Designing a nanobody against flavodoxin

This site on flavodoxin posed a mixed chemical problem: bulky tryptophans lay alongside charged side chains and a glycine- and serine-rich loop. A binder had to cover nonpolar surface while compensating any polar groups it took away from water. All structures and outcomes described here were computed rather than measured.

Target sequence: MNKPLVAYFSASGTTAKAAAVLAQATKADIYEIVPETPYTPADLDWTDRSSRTTKEKNDPSFRPAIGSKSLDVSPYDTIYLGFPIWWYTAPSIIKTFLESHDFSGKTIVLFATSGGSGLGSTAKDLQPSCPGATIKSGKLLNGRQTVESATKWLNSFK

Starting nanobody: QVQLQESGGGLVQPGGSLRLSCAASGSSISIYAVGWYRQAPGKQRELVAAITSGGSTNYADSVKGRFTISRDNAKNTVYLQMNSLKPEDTAVYYCTAGRLDRPPGYWGQGTQVTVSS

In silico complex, binder last:
Amino acid sequence: MNKPLVAYFSASGTTAKAAAVLAQATKADIYEIVPETPYTPADLDWTDRSSRTTKEKNDPSFRPAIGSKSLDVSPYDTIYLGFPIWWYTAPSIIKTFLESHDFSGKTIVLFATSGGSGLGSTAKDLQPSCPGATIKSGKLLNGRQTVESATKWLNSFK
Amino acid sequence: QVQLQESGGGLVQPGGSLRLSCAASGSSISIYAVGWYRQAPGKQRELVAAITSGGSTNYADSVKGRFTISRDNAKNTVYLQMNSLKPEDTAVYYCTAGRLDRPPGYWGQGTQVTVSS
Repeated sequence: MNKPLVAYFSASGTTAKAAAVLAQATKADIYEIVPETPYTPADLDWTDRSSRTTKEKNDPSFRPAIGSKSLDVSPYDTIYLGFPIWWYTAPSIIKTFLESHDFSGKTIVLFATSGGSGLGSTAKDLQPSCPGATIKSGKLLNGRQTVESATKWLNSFK
Repeated sequence: QVQLQESGGGLVQPGGSLRLSCAASGSSISIYAVGWYRQAPGKQRELVAAITSGGSTNYADSVKGRFTISRDNAKNTVYLQMNSLKPEDTAVYYCTAGRLDRPPGYWGQGTQVTVSS
């Protein structure tokens, strides 16, 4: 049984908390996807036409740079990939992460945090960034998670 | 959790007017900024108008002077008054709500606006 990887991007810490619980429940290694240039609150003001988030949203080819340590994904068969829902899909840095590694033959299970929207068509949106991977639309992990609640989800999902 | 429902779309001739409504349920909208986005076929969703919880507004250049966003917190509803409509305004219009320190995560299902002679 290969150890899974939990990889996540977190802007406010909410996804980070969910990822930590999921890593405990699966005994996974954990990896934070950190932007080279951190987002500020002004960067994330979506009502401002000139904000960083608005410019990135309007450029579907944009790939924010990752500043995290190098990662070797070859040991992992299963990756739990976590992020806040931004607008209706994953933040574009998730595409940077997927395009930076070879995930062919691997299973990617999405989990997300948000104020209400689900994963929707996110798996379809991400598939071009990881050819040869199997992407499964996992679960919206809003609210407090425990090892028990995460384990129940993992057992019911599979 | 807030749920959003758009209404007021339809078919209208150039020069006409429509008023879109974004009704919220499940939570008060008063603490959120609310935005109207539109998506024309083959294009990305673009911000049309936004109103903060404090009432400040922002408009896309293409709609300034023609569109007005307003909020009625007592009715838990945000409106988009669209005047002097043009064929270029044809799109699905989506309402979204959220805080200013993160991209929005609450979306309606959209309402179609078609401007055609």

The nanobody's CDR3 loop initially stretched across target D45, W46, W86, W87 and G115 to S117. Each design below was an edited copy of the template, meaning the best nanobody up to that point, and was compared with it.

1. The edits were R to L at position 99 and L to R at position 100, in CDR3. R99's backbone had hydrogen-bonded to target W46, and L100 had touched target D45 and T47. Computed binding went up, and this became the template. L99 kept the backbone bond, while R100 formed a salt bridge with target D45. That charge pairing plausibly helped, though neither edit was tested alone.

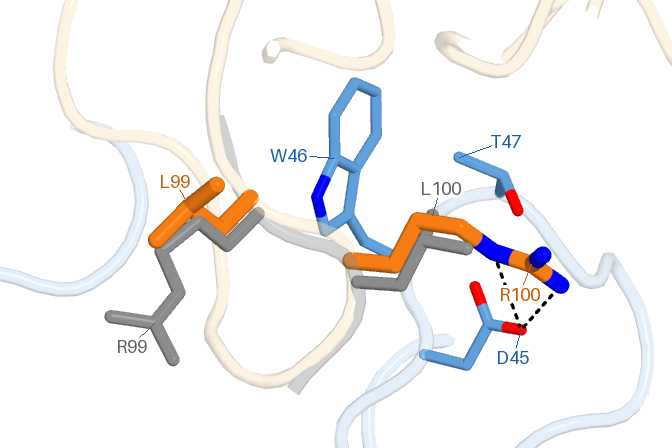
Binder edits R99L and L100R near target D45, W46 and T47, with old side chains gray, new ones orange and target residues blue. Each close-up shows one of several predicted models, with close polar atoms joined by dashes; some don't hold up in repeat predictions, and the text doesn't count them.

2. This design combined V to F at position 34, P to Y at position 104 and Y to H at position 106. V34, in CDR1, had grazed target W46, P104 had rested on target W46 and W87, and Y106 on target G116. Predicted binding was far weaker. No reliable pose emerged, so contacts could not explain the loss.

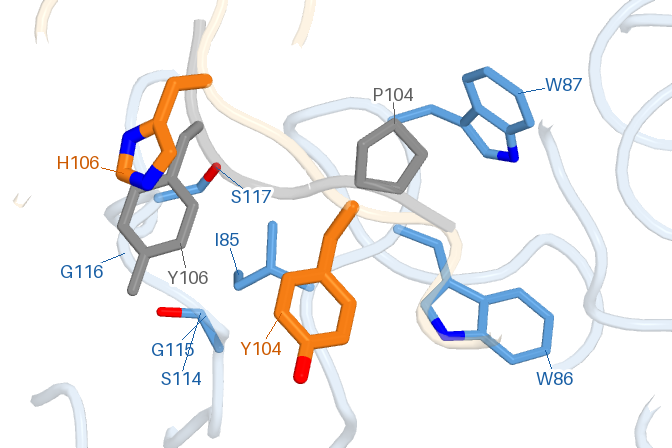
Binder edits P104Y and Y106H near target W87 and S114 to S117.

3. Next came A to Q at position 97, which had no steady contact, and R to Y at position 102, whose backbone had bonded to target W46. Computed binding was essentially unchanged, and the template stayed. Y102 kept that bond and met target W86, but binder R45 left target Y88, perhaps offsetting the gain.

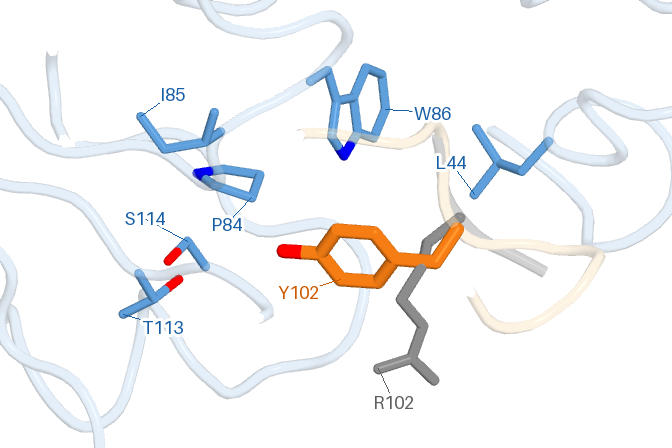
Binder edit R102Y near target P84, W86 and T113.

4. The edits were T to Q at position 96, A to G at position 97 and R to K at position 100. T96 had leaned on target W46, A97 had lacked a steady partner, and R100 had paired with target D45. The result was a poorer predicted binder. K100 preserved the salt bridge, but Q96 only brushed target W46 and binder D61 lost its bridge to target R49; either loss might have mattered.

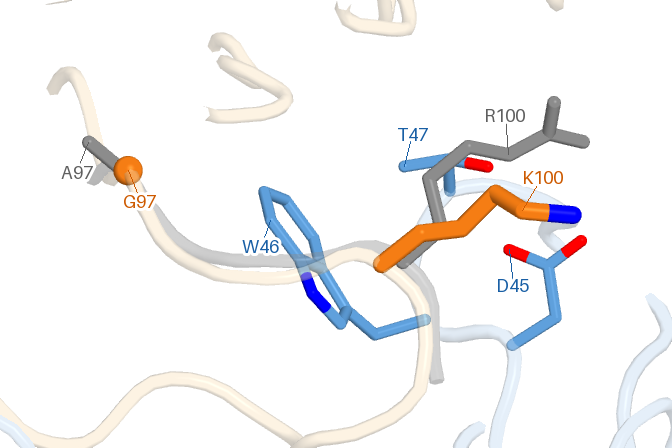
Binder edits R100K and A97G near target D45, W46 and T47.

5. V to P at position 34 accompanied G to L at position 105. V34 had skimmed target W46, and G105's backbone had bonded to target G116 and S117. The pair was predicted to destabilize the complex severely. Its placement was uncertain; proline may have disturbed the nanobody's fold, but the edits could not be separated.

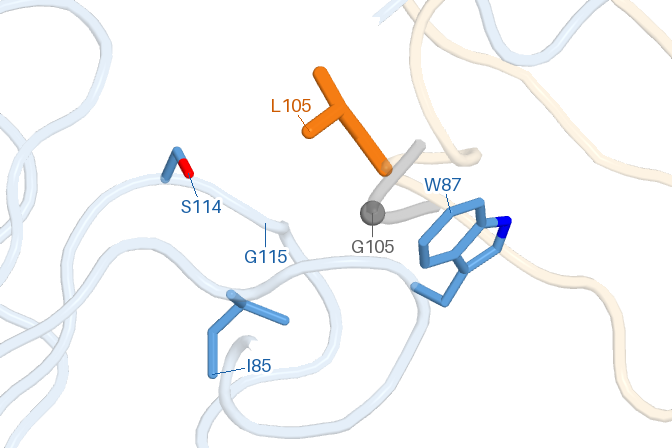
Binder edit G105L, overlaid on the template's pose, near target I85, W87 and G115.

6. The single edit was Y to Q at position 106, where the ring had lain against target G116. Predicted binding stayed about level, and the template was retained. Q106 touched target G115 and G116 and bonded to the backbone of target S117, suggesting that a polar contact could substitute for the ring.

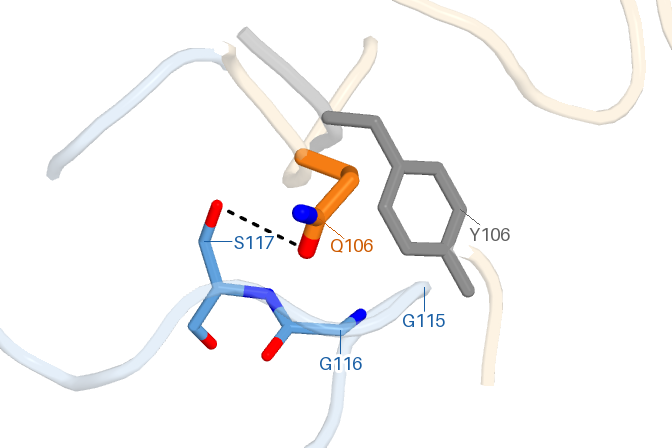
Binder edit Y106Q near target G115, G116 and S117.

7. This design carried G to P at position 35 and Y to F at position 106. G35 had just reached target W46, and Y106 had contacted target G116. Computed binding fell sharply, leaving no dependable pose. Backbone strain from proline seemed a likelier cause than the missing hydroxyl, since position 106 had tolerated glutamine.

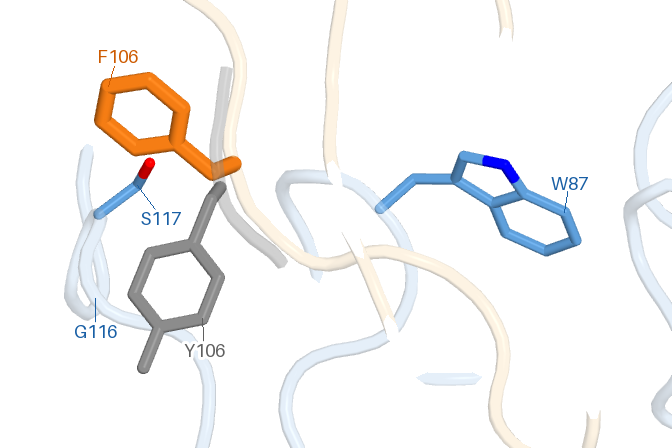
Binder edit Y106F, overlaid on the template's pose, near target W87, G116 and S117.

8. R to L at position 100 came with R to P at position 102. The arginines had supplied, respectively, the salt bridge to target D45 and a backbone bond to target W46. This was a much poorer predicted binder, with no trustworthy placement. Losing the charge pair or constraining the loop with proline could have been responsible.

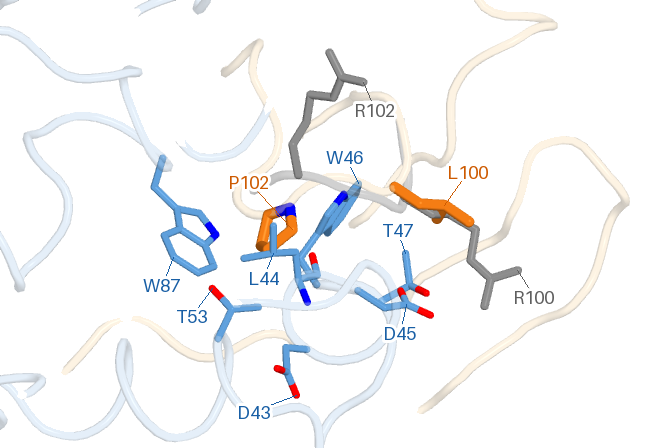
Binder edits R100L and R102P, overlaid on the template's pose, near target D45 and W46.

9. The only edit was G to Y at position 98, which had lightly touched target W46. Predicted binding became far weaker. No convincing pose showed why, but CDR3 probably needed glycine's small size or backbone freedom here.

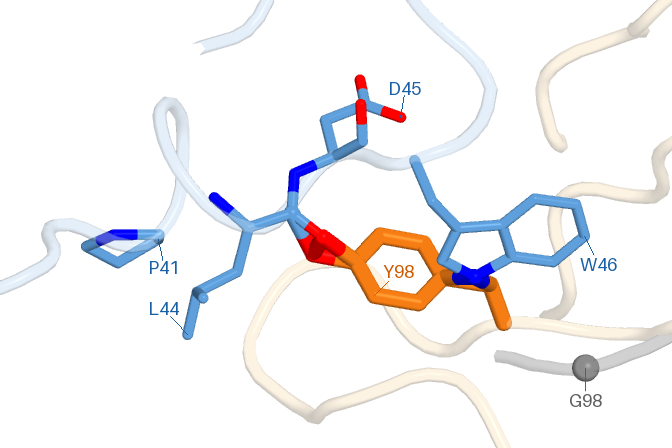
Binder edit G98Y near target L44, D45 and W46.

10. D to Y at position 101 was paired with R to Y at position 102. D101 had touched target P41, and R102's backbone had bonded to target W46. The edits were predicted to stabilize the complex, and both entered the template. Y101 covered target P41 and D45, while Y102 met target W86 and bonded to the backbone of target T113. Added ring packing and removal of an acid near target D45 may both have contributed.

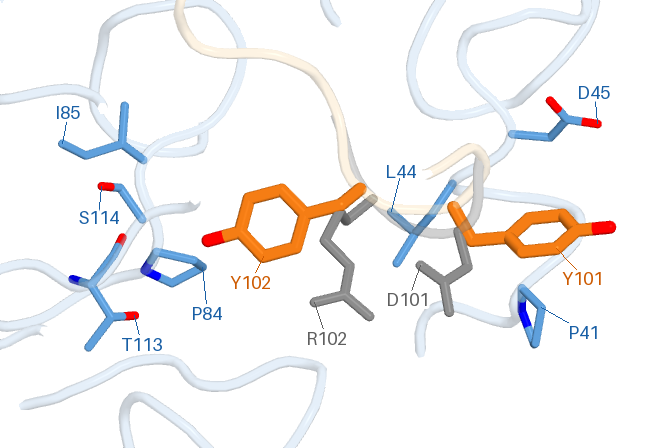
Binder edits D101Y and R102Y near target P41, D45, P84 and T113.

11. The edit was P to D at position 104. Proline had rested on target W46 and W87, sharing a backbone bond with the latter. Predicted binding was stronger, making this the template. D104 contacted target I85 and hydrogen-bonded to the backbones of target G115, G116 and S117, plus that serine's side chain. The loop's amide groups likely cradled the carboxylate. Meanwhile, binder P103 took over the backbone bond to target W87.

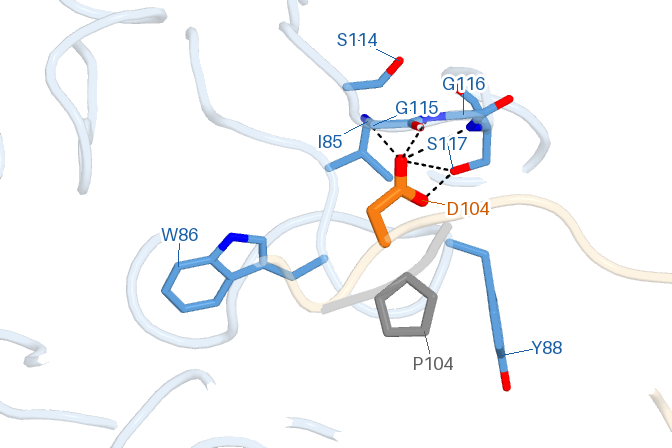
Binder edit P104D near target I85 and S114 to S117.

12. This design had Y to D at position 101 and G to A at position 105. Y101 had covered target P41 and D45, while G105 had grazed target G115 to S117. Computed binding dropped steeply. Both new residues made only faint contact, and binder Y102 left target P84 and W86. Repulsion between binder D101 and target D45 may have shifted the loop.

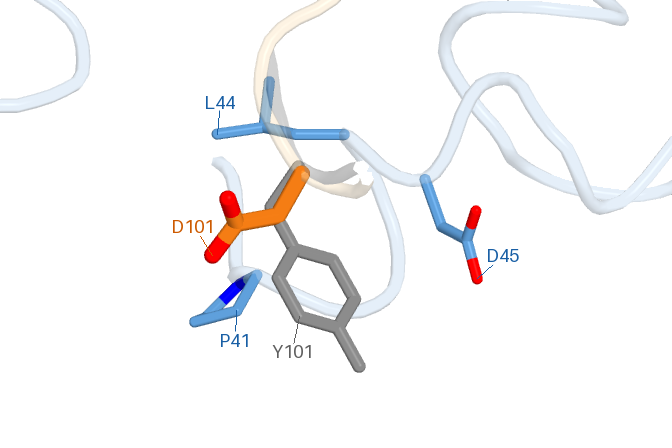
Binder edit Y101D near target P41, L44 and D45.

13. Y to D at position 101 was combined with D to S at position 104. Y101 had lain over target P41 and D45, and D104 had bonded to target G115 to S117. A far poorer predicted binder resulted. D101 touched only target P41; S104 kept some backbone bonds to the loop but none to target S117. Losing the ring and the loop-bound carboxylate could each have hurt.

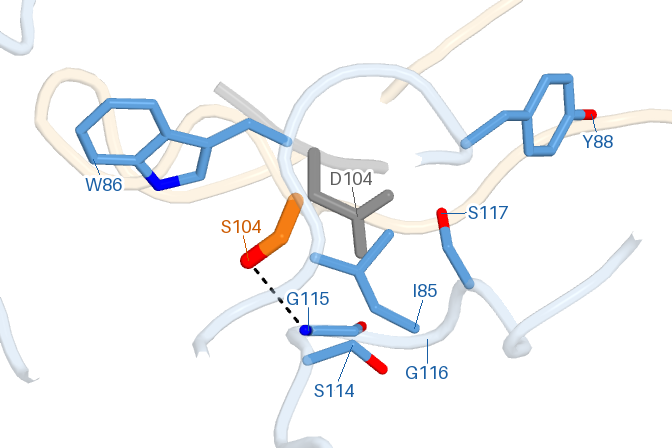
Binder edit D104S near target S114 to S117.

14. The edits were Y to W at position 59, in CDR2, and D to E at position 104. Y59's backbone had bonded to target R49, and D104 to target G115 to S117. Predicted binding was much weaker. W59 scarcely reached target R49, while E104 met target P84 and bonded to the loop only through its backbone, at target G115. Glutamate was possibly too long, though the tryptophan's effect was not isolated.

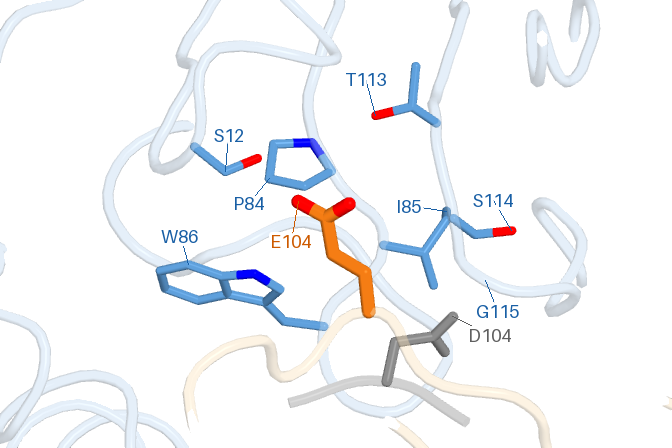
Binder edit D104E near target P84, S114 and G115.

15. A to V at position 50 joined P to E at position 103. A50 had touched target T47, and P103 had nestled among target L44, T53, W86 and W87. The edits were predicted to destabilize the complex greatly, and no pose was credible. Placing a charge in that largely nonpolar pocket was one plausible cause, crowding by valine another.

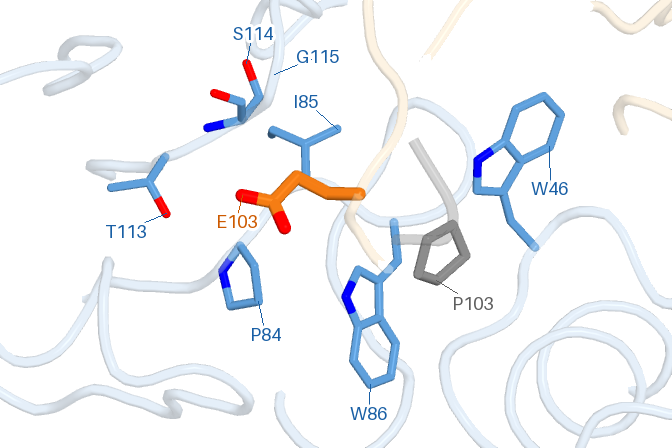
Binder edit P103E near target W46, I85 and W86.

16. This design combined L to R at position 99, Y to F at position 101 and G to I at position 105. L99's backbone had bonded to target W46, Y101 had covered target P41 and D45, and G105 had skimmed target G115 to S117. Computed binding rose, and the template took all three edits. R99 and F101 preserved their predecessors' contacts, while I105 settled against target W46 and binder T96 left it. The new nonpolar contact may have helped, but was not tested alone.

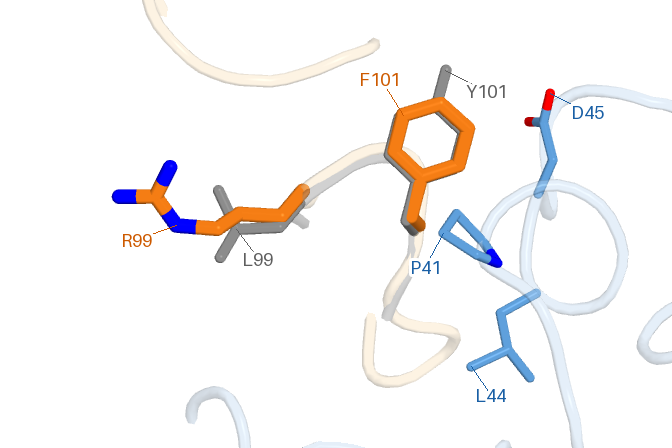
Binder edits Y101F and L99R near target P41, L44 and D45.

17. G to P at position 35 came with F to L at position 101. G35 had brushed target W46, and F101 had rested on target P41 and D45. Predicted binding weakened drastically, with no reliable pose. The same proline appeared in design 7, which made it a suspect without clearing leucine.

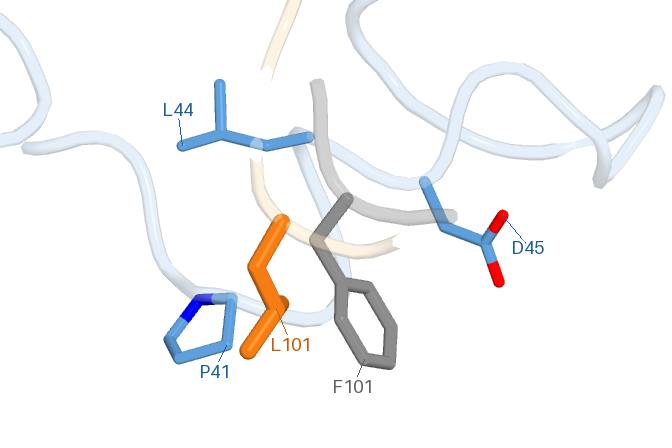
Binder edit F101L near target P41, L44 and D45.

Design 16 was the best overall, a far better predicted binder than the start, with a confidently modelled interface. Its net changes were R100, F101, Y102, D104 and I105.

Final nanobody: QVQLQESGGGLVQPGGSLRLSCAASGSSISIYAVGWYRQAPGKQRELVAAITSGGSTNYADSVKGRFTISRDNAKNTVYLQMNSLKPEDTAVYYCTAGRRFYPDIYWGQGTQVTVSS

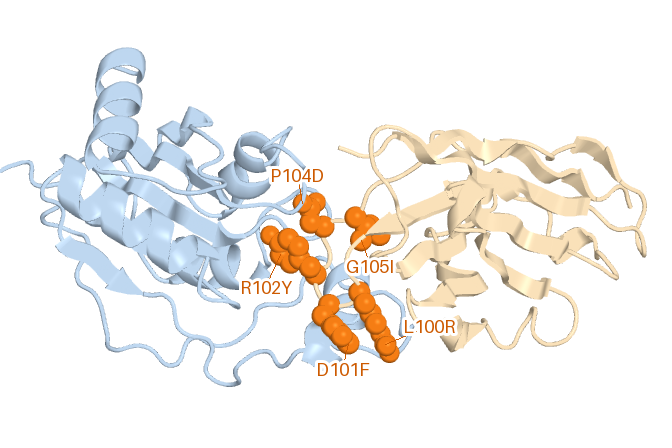
The final complex, with the target pale blue, the binder pale orange and side chains differing from the start as orange spheres.

The predictions favored an interface carried by CDR3. The clearest evidence supported aspartate at binder position 104, facing the backbone of target G115 to S117. Combined edits suggested arginine at 100 for target D45, an aromatic ring at 101 over target P41, tyrosine at 102 beside target W86, and isoleucine at 105 against target W46. Binder P103 remained against target W86 and W87, while binder A33, Y37, L47 and A50 supported the contact around target W46 and T47. Positions 99 and 106 appeared more forgiving.

The predictions disfavored tyrosine in place of binder G98. Less certainly, because other edits came along, they argued against proline at 34, 35 or 102, acids at 101 or 103, and serine, glutamate or tyrosine at 104.